Side-chain changes in a nanobody against a bacterial DUF4143 domain-containing protein

The starting design was a nanobody (VHH) modelled with its CDR3 loop lying along a strand of the target, a DUF4143 domain-containing protein from bacteria. All structures and outcomes here were computed rather than measured, with each shift in binding reflecting how a structure prediction model rated that variant's interface.

Target sequence: MGASWEGFATQQVVAAIEARADECHFWATHAGAELDLLVVRGNRRRGFEIERTESPKTTKSMHIALEDLELDSLDVVHAGQHTFPLSERIRAVAISDITSALDPLG

Starting nanobody: EVQLVESGGGVVQPGRSLRLSCAASGFTFSDQRMHWVRQAPGKGLEWIGNIKKSGSTFYNPSLKSLVTISRDDSTNTLYLQMNSLRAEDTAIYYCARARFISLGNVDRSDGFDSWGKGTLVTVSS

In silico complex, binder last:
Amino acid sequence: MGASWEGFATQQVVAAIEARADECHFWATHAGAELDLLVVRGNRRRGFEIERTESPKTTKSMHIALEDLELDSLDVVHAGQHTFPLSERIRAVAISDITSALDPLG
Amino acid sequence: EVQLVESGGGVVQPGRSLRLSCAASGFTFSDQRMHWVRQAPGKGLEWIGNIKKSGSTFYNPSLKSLVTISRDDSTNTLYLQMNSLRAEDTAIYYCARARFISLGNVDRSDGFDSWGKGTLVTVSS
């Protein structure tokens, strides 16, 4: 595996939600807001941030992505032990919880 | 003026390794997420992966065990290490700065800010 921790986590997310490569995107704005992974299937739009941290928190980029991309939800995959809400549409997901916390796209 | 210059391509035998370089100028390289893409003869663009300013890397799953992306911010250079090369890896390889890339269908030039002429890698005996 030639990937970083972040690359591994991303692959686990894609597998858990059963996304195809043509449904996965990188996105950014001209102002520098970024989203590591945007997954689109039909009218379903899911965002994922991949952060090697034990203390995930919300950021301005996440809120910009939620609004501008009209995301259904945004999951922050992190290196800590627990899965918990950060805000109404933003959830922290521990890397060890990916398969139990993420459902295939419907 | 932004410039991205790829180098290191050439003819290599199957099973060998090759490292490509991309020299960047005209912008603050250390602040930018950088991408590698390739285009095989008669095919569309294929996203290889990207690297964040932090050094975190993301790869096309179909290529994950074959490539490694790295960066040297002190020399403004982006690298692509390719191992166990096969004939299907023959392509023109581009480095790029971009704001949107569809990972499964990279034929949208609107998402790229800049890219160079590329460097040709031919895998042949």

Residues are numbered sequentially along each chain, not by an antibody scheme. In CDR3, R99, I101, L103 and G104 formed backbone hydrogen bonds with target A28, F26, C24 and A21, respectively, while F100 rested against target H25 and W27. In CDR1, R33 and H35 touched target F26, and R33 made salt bridges to target E34 and D36. From CDR2, K52 also paired with target D36, S56 and T57 hydrogen-bonded to target E6 and S4, and F58 lay against target E6, T10, D36 and I50. This design served as the current lead until a mutant outranked it.

The mutant R33N+Y59I was predicted to be strongly deleterious. Asparagine is short and neutral, so it could not reproduce the salt bridges from R33 to target E34 and D36. Y59 in CDR2 had only grazed target G2 and A3, making the lost arginine the likelier cause, although no reliable pose emerged to show the new contacts.

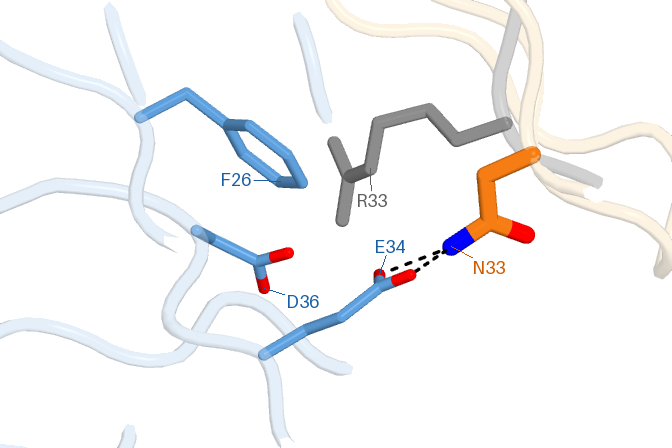
R33N near target F26, E34 and D36, with the old side chain in gray, the new one in orange and target residues in blue. In every panel, a dashed line is a polar contact in that particular model; the text counts only contacts that most of the models share.

R33Y+R99L had lower predicted affinity than the starting design. Tyrosine removed the positive charge facing target E34 and D36, while leucine replaced a side chain that had leaned on target A28 and H30. The mutant could not be placed with confidence, and the two effects could not be separated.

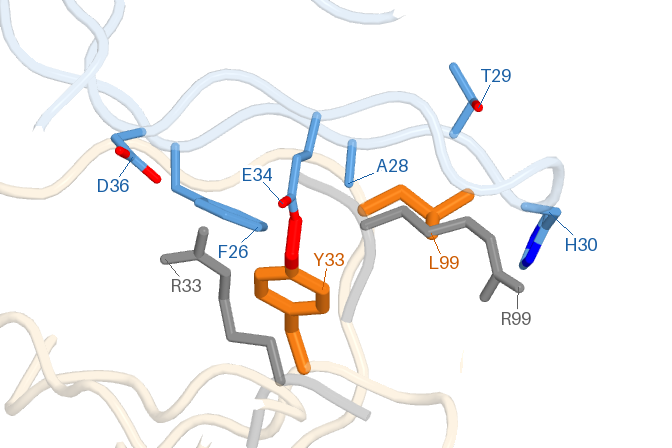
R33Y+R99L with target F26, A28, H30, E34 and D36.

With F100Y+S102L, predicted binding was weaker. The first change added a hydroxyl to the ring beside target H25 and W27, and the second enlarged a serine that had skimmed target D22, C24 and H25. Either might have crowded CDR3 against the strand, but the pose was too uncertain to tell.

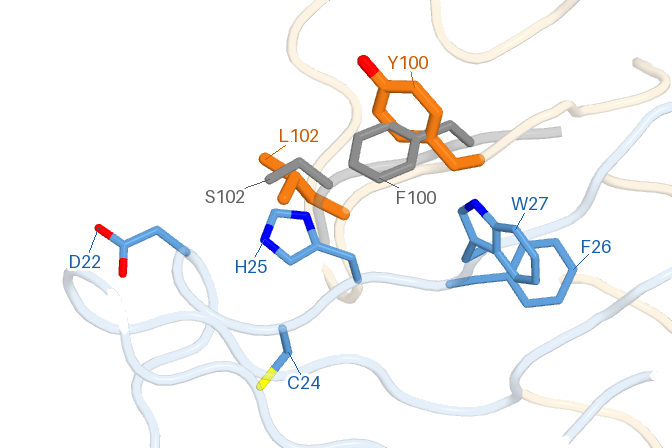
F100Y+S102L with target D22, C24, H25 and W27.

R99E+L103M was predicted to stabilize the complex and became the current lead. Both positions kept their backbone hydrogen bonds. E99 gave up the arginine's packing against target A28 and H30, while M103 retained target C24 and exchanged H25 for F26 and L37. Binder W47, N50 and F58 also gained contact with target F26. Flexible methionine may have fitted this hydrophobic patch better, though neither change was tested alone.

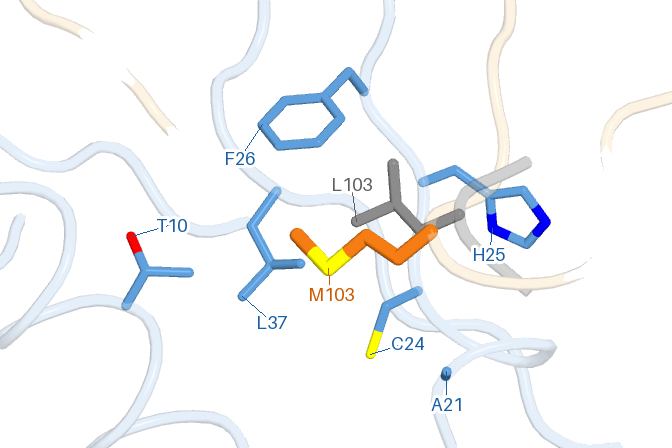
L103M with target C24, H25, F26 and L37.

Made on that new lead, E99A+G104K was a far poorer predicted binder. The original residues had bonded to target A28 and A21 through their backbones, and the mutant had no dependable pose. Glycine permits close approaches and backbone angles that other residues resist, so lysine may have distorted this part of CDR3.

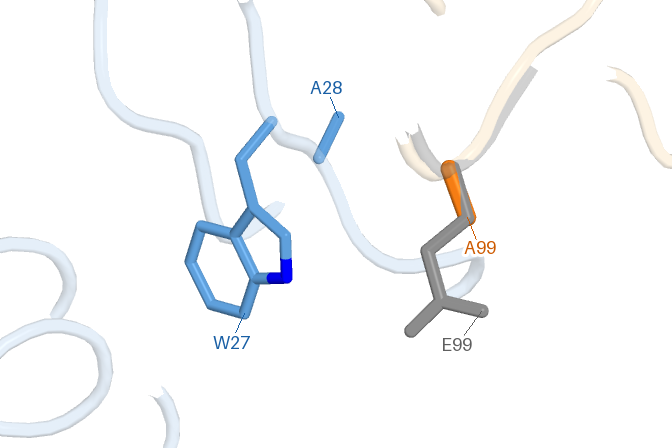
E99A with target W27 and A28.

Predicted affinity fell sharply for R33N+I101N, whose placement was uncertain. Once again the salt bridges to target E34 and D36 lost their arginine partner. Asparagine at binder position 101 could in principle keep the backbone bond to target F26, but its polar side chain may have supported the loop less well.

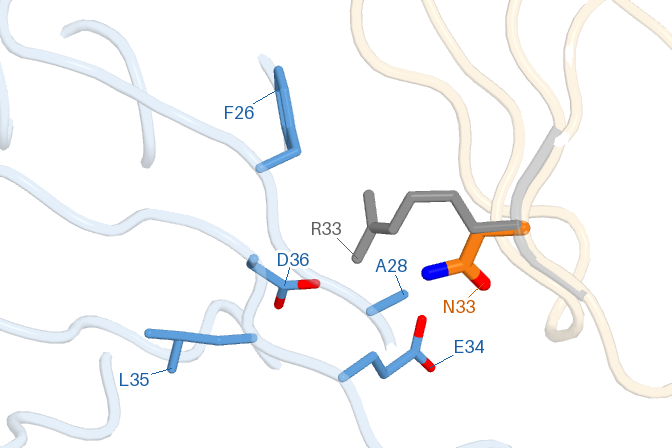
R33N, laid onto the earlier design's pose, with target F26, E34 and D36.

Q32Y+R33F was predicted to destabilize the complex severely. Binder Q32 had hydrogen-bonded to the backbone of target H30, so two polar CDR1 contacts were put at risk together. Phenylalanine might still meet target F26, but it offered no charge to the nearby acids. No trustworthy pose was obtained.

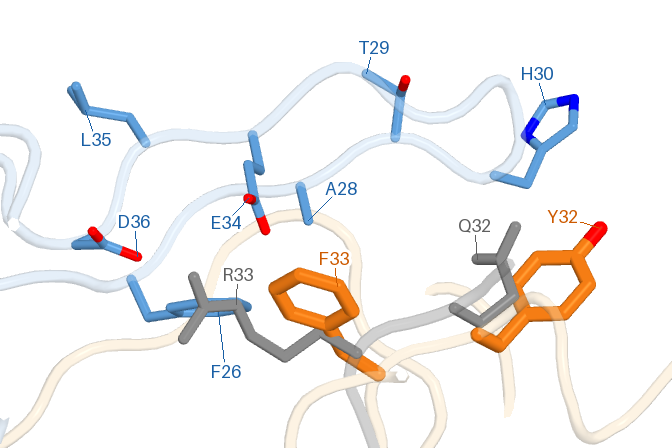
Q32Y+R33F with target F26, H30, E34 and D36.

For F58E+F100V, predicted binding was much weaker, and the binding mode was unresolved. F58 had covered target E6, T10, F26 and D36, so glutamate there would probably face repulsion from two acids. Valine was also likely too short to span target H25, W27 and L38 as F100 had.

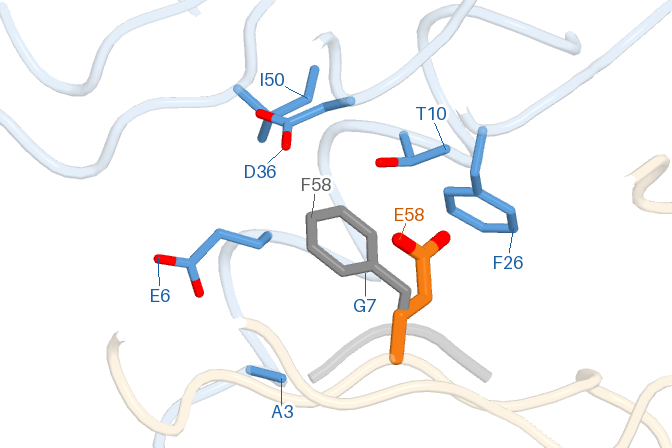
F58E with target E6, T10, F26 and D36.

F100V+M103V was predicted to be highly deleterious. It shortened two CDR3 side chains, one that had reached target H25, W27 and L38 and another that had reached target C24, F26 and L37. The new contacts could not be established, but the result suggested that hydrophobicity without sufficient reach was inadequate here.

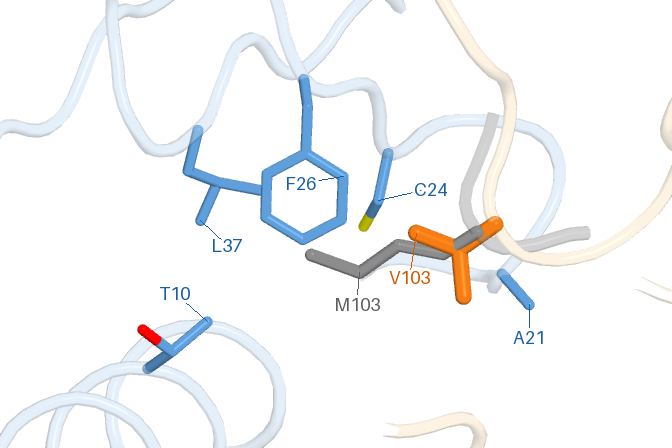
M103V with target C24, F26 and L37.

R33Y+R97S gave far lower predicted affinity and no convincing pose. Besides removing the charge opposite target E34 and D36, it cut back the CDR3 arginine that had rested on target H30. Asparagine, tyrosine and phenylalanine at binder position 33 had all accompanied losses, pointing to a need for arginine even though each came with a second change.

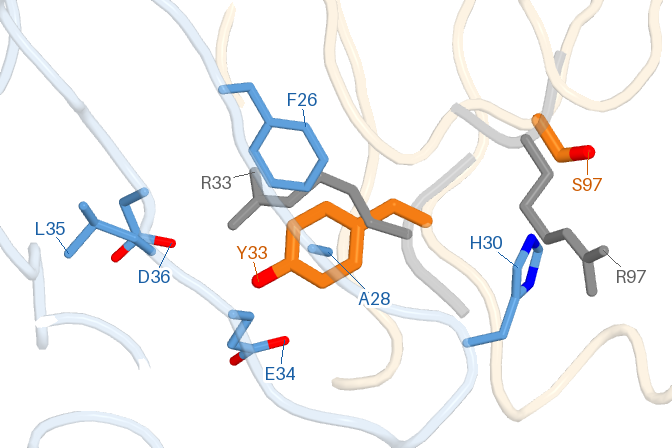
R33Y+R97S with target F26, H30, E34 and D36.

A98N+F112M was a poorer predicted binder than the current lead. N98, like the alanine, made only glancing contact with target A28. M112 preserved a backbone hydrogen bond to target H30 but lost the ring's packing against it. Binder E99 gained contacts with target A28, T29 and H30, apparently too little to compensate.

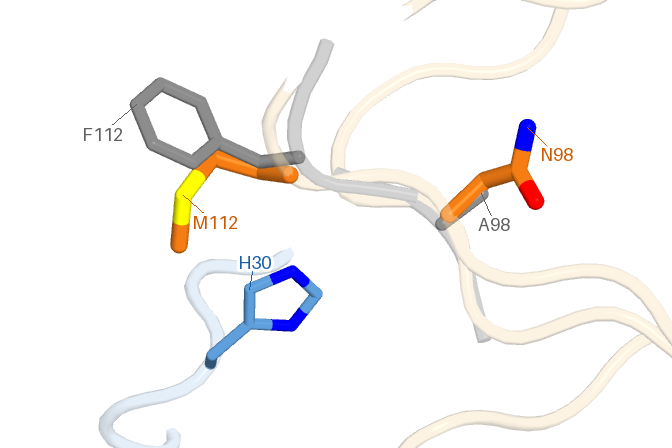
A98N+F112M with target H30.

F100M+I101M was predicted to be beneficial, and both changes joined R99E+L103M in the current lead. M100 touched the same target residues as the phenylalanine, H25, W27 and L38, and M101 kept the backbone bond to target F26. The unchanged contacts did not explain the gain, but they showed that a long, flexible side chain could stand in for the ring at position 100.

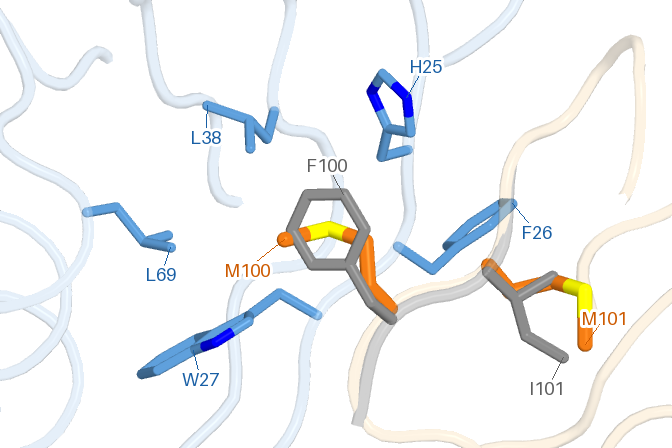
F100M+I101M with target H25, F26, W27 and L38.

F58R+M103I made predicted binding far weaker, leaving the pose in doubt. Although F58 had sat beside target E6 and D36, it also touched T10 and F26, a surface that may suit a charged group poorly. Isoleucine branches close to the backbone and may not have followed M103 onto target A21, C24 and F26.

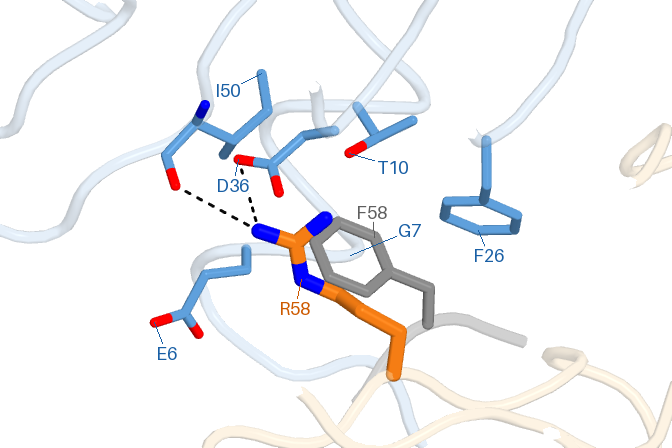
F58R with target E6, T10, F26 and D36.

E99D+M101F was predicted to destabilize the complex greatly. Both backbone bonds survived, D99 added a hydrogen bond to target H30, and F101 settled against target F26. Binder S102 and D113 gained hydrogen bonds too. However, binder R33 lost its packing with target F26, and M100 no longer reached target L38. The new ring may have displaced useful contacts, though this hardly accounted for the size of the drop.

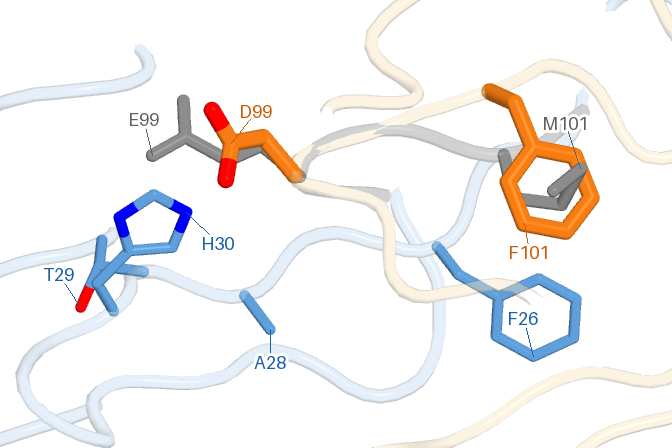
E99D+M101F with target F26, A28 and H30.

Predicted affinity was lower with D31N+N50G. In CDR1, N31 merely brushed target H30, A31 and G32, while in CDR2 glycine removed the side chain that had met target F26. Binder F58 also lost contact with target D36. A new salt bridge from K53 to target E34 and contacts from D113 to target H30 seemed not to offset the thinner packing.

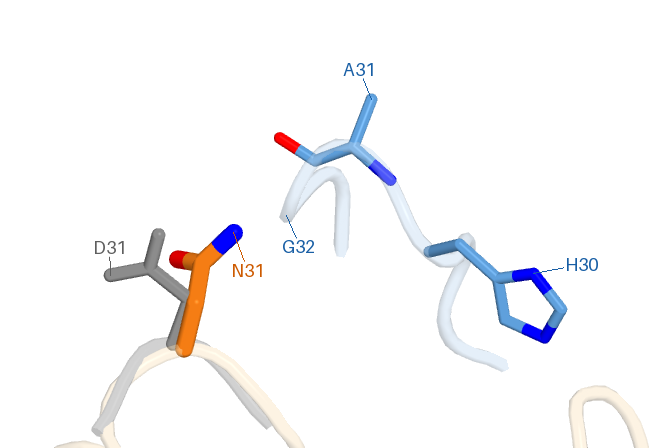
D31N with target H30, A31 and G32.

S56R+A98F was predicted to be deleterious. R56 still lay against target E6 but lacked the serine's hydrogen bond and formed no salt bridge in its place. Binder T57 lost its bond to target S4 and F58 its contact with target T10, suggesting that the larger residue disturbed CDR2. F98 scarcely reached target A28, and the loss came despite added contacts from binder R97 and M101 to target H30 and F26.

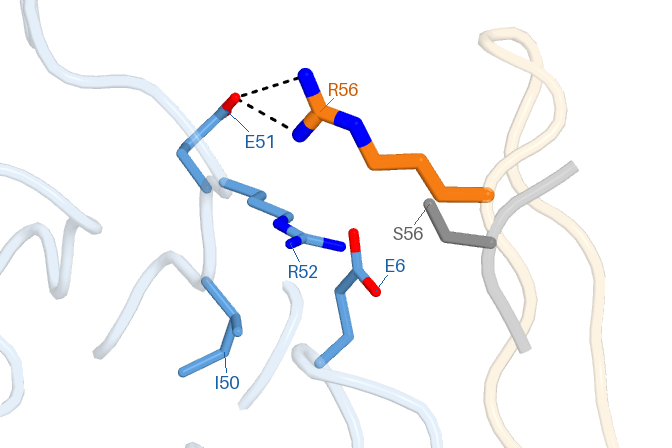
S56R with target E6, I50, E51 and R52.

F58I+E99Y was a better predicted binder and took over as the current lead. Y99 kept the backbone bond to target A28, packed against target W27 and T29, and hydrogen-bonded to W27. The smaller I58 retained only target F26. Binder R97 gained a hydrogen bond to target H30, whereas K52 lost packing with target D36 and K53 its bond to target G32. The tyrosine's contacts plausibly outweighed these losses, but its contribution was not isolated.

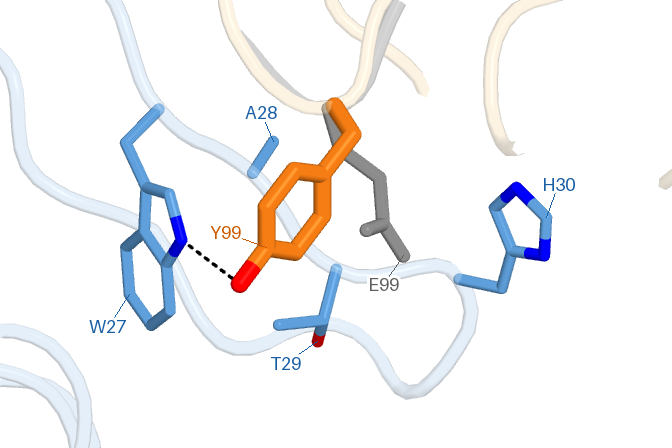
E99Y with target W27, A28, T29 and H30.

With S56K+S102Y, predicted binding was much weaker, and no pose could be trusted. Lysine replaced the small hydrogen-bonding partner of target E6, and tyrosine put a large ring where serine had lightly touched target A21, D22, C24 and H25. Together with the earlier S56R and S102L mutants, this suggested limited room at one or both sites.

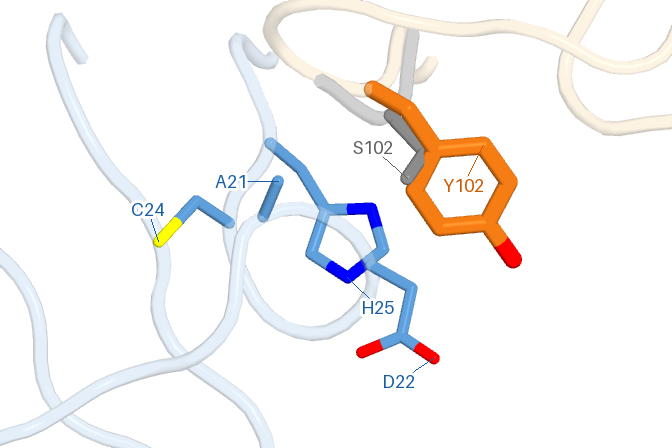
S102Y with target A21, D22, C24 and H25.

The best design overall carried F58I+R99Y+F100M+I101M+L103M, with position 99 having passed through glutamate on the way to tyrosine. Its predicted binding was far stronger than that of the starting nanobody, and its interface was modelled with confidence.

Final nanobody: EVQLVESGGGVVQPGRSLRLSCAASGFTFSDQRMHWVRQAPGKGLEWIGNIKKSGSTIYNPSLKSLVTISRDDSTNTLYLQMNSLRAEDTAIYYCARAYMMSMGNVDRSDGFDSWGKGTLVTVSS

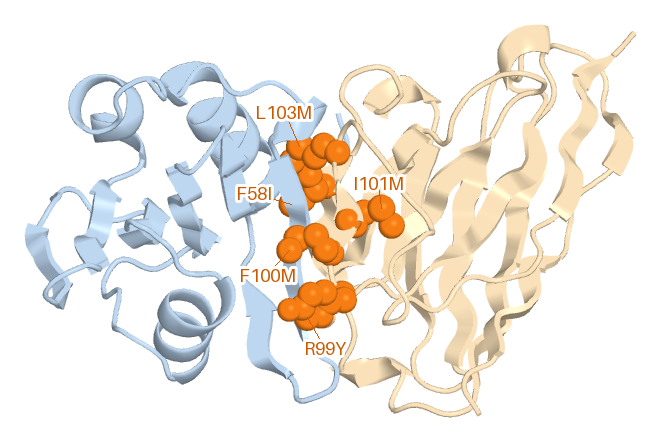
The whole final complex, with the target in pale blue, the binder in pale orange and side chains that differ from the start as orange spheres.

Against this target, the predictions favored a CDR3 whose backbone bonded to target A28, F26, C24 and A21 through binder positions 99, 101, 103 and 104. The preferred side chains were tyrosine at 99 against target W27 and T29, flexible methionines at 100, 101 and 103, and the original glycine at 104. Target F26 formed the hub, surrounded by binder R33, H35, W47, N50, M103 and a hydrophobic residue at 58. Around it, positive R33 and K52 met target D36, small polar S56 met target E6, and R97 and F112 held target H30.

The predictions disfavored replacing binder R33, placing either charge at 58, shortening 100 to valine, using valine or isoleucine at 103, putting asparagine or phenylalanine at 101, and enlarging 56, 102 or 104. Because every mutant combined two changes, these preferences remained inferences, best supported where different pairings pointed the same way.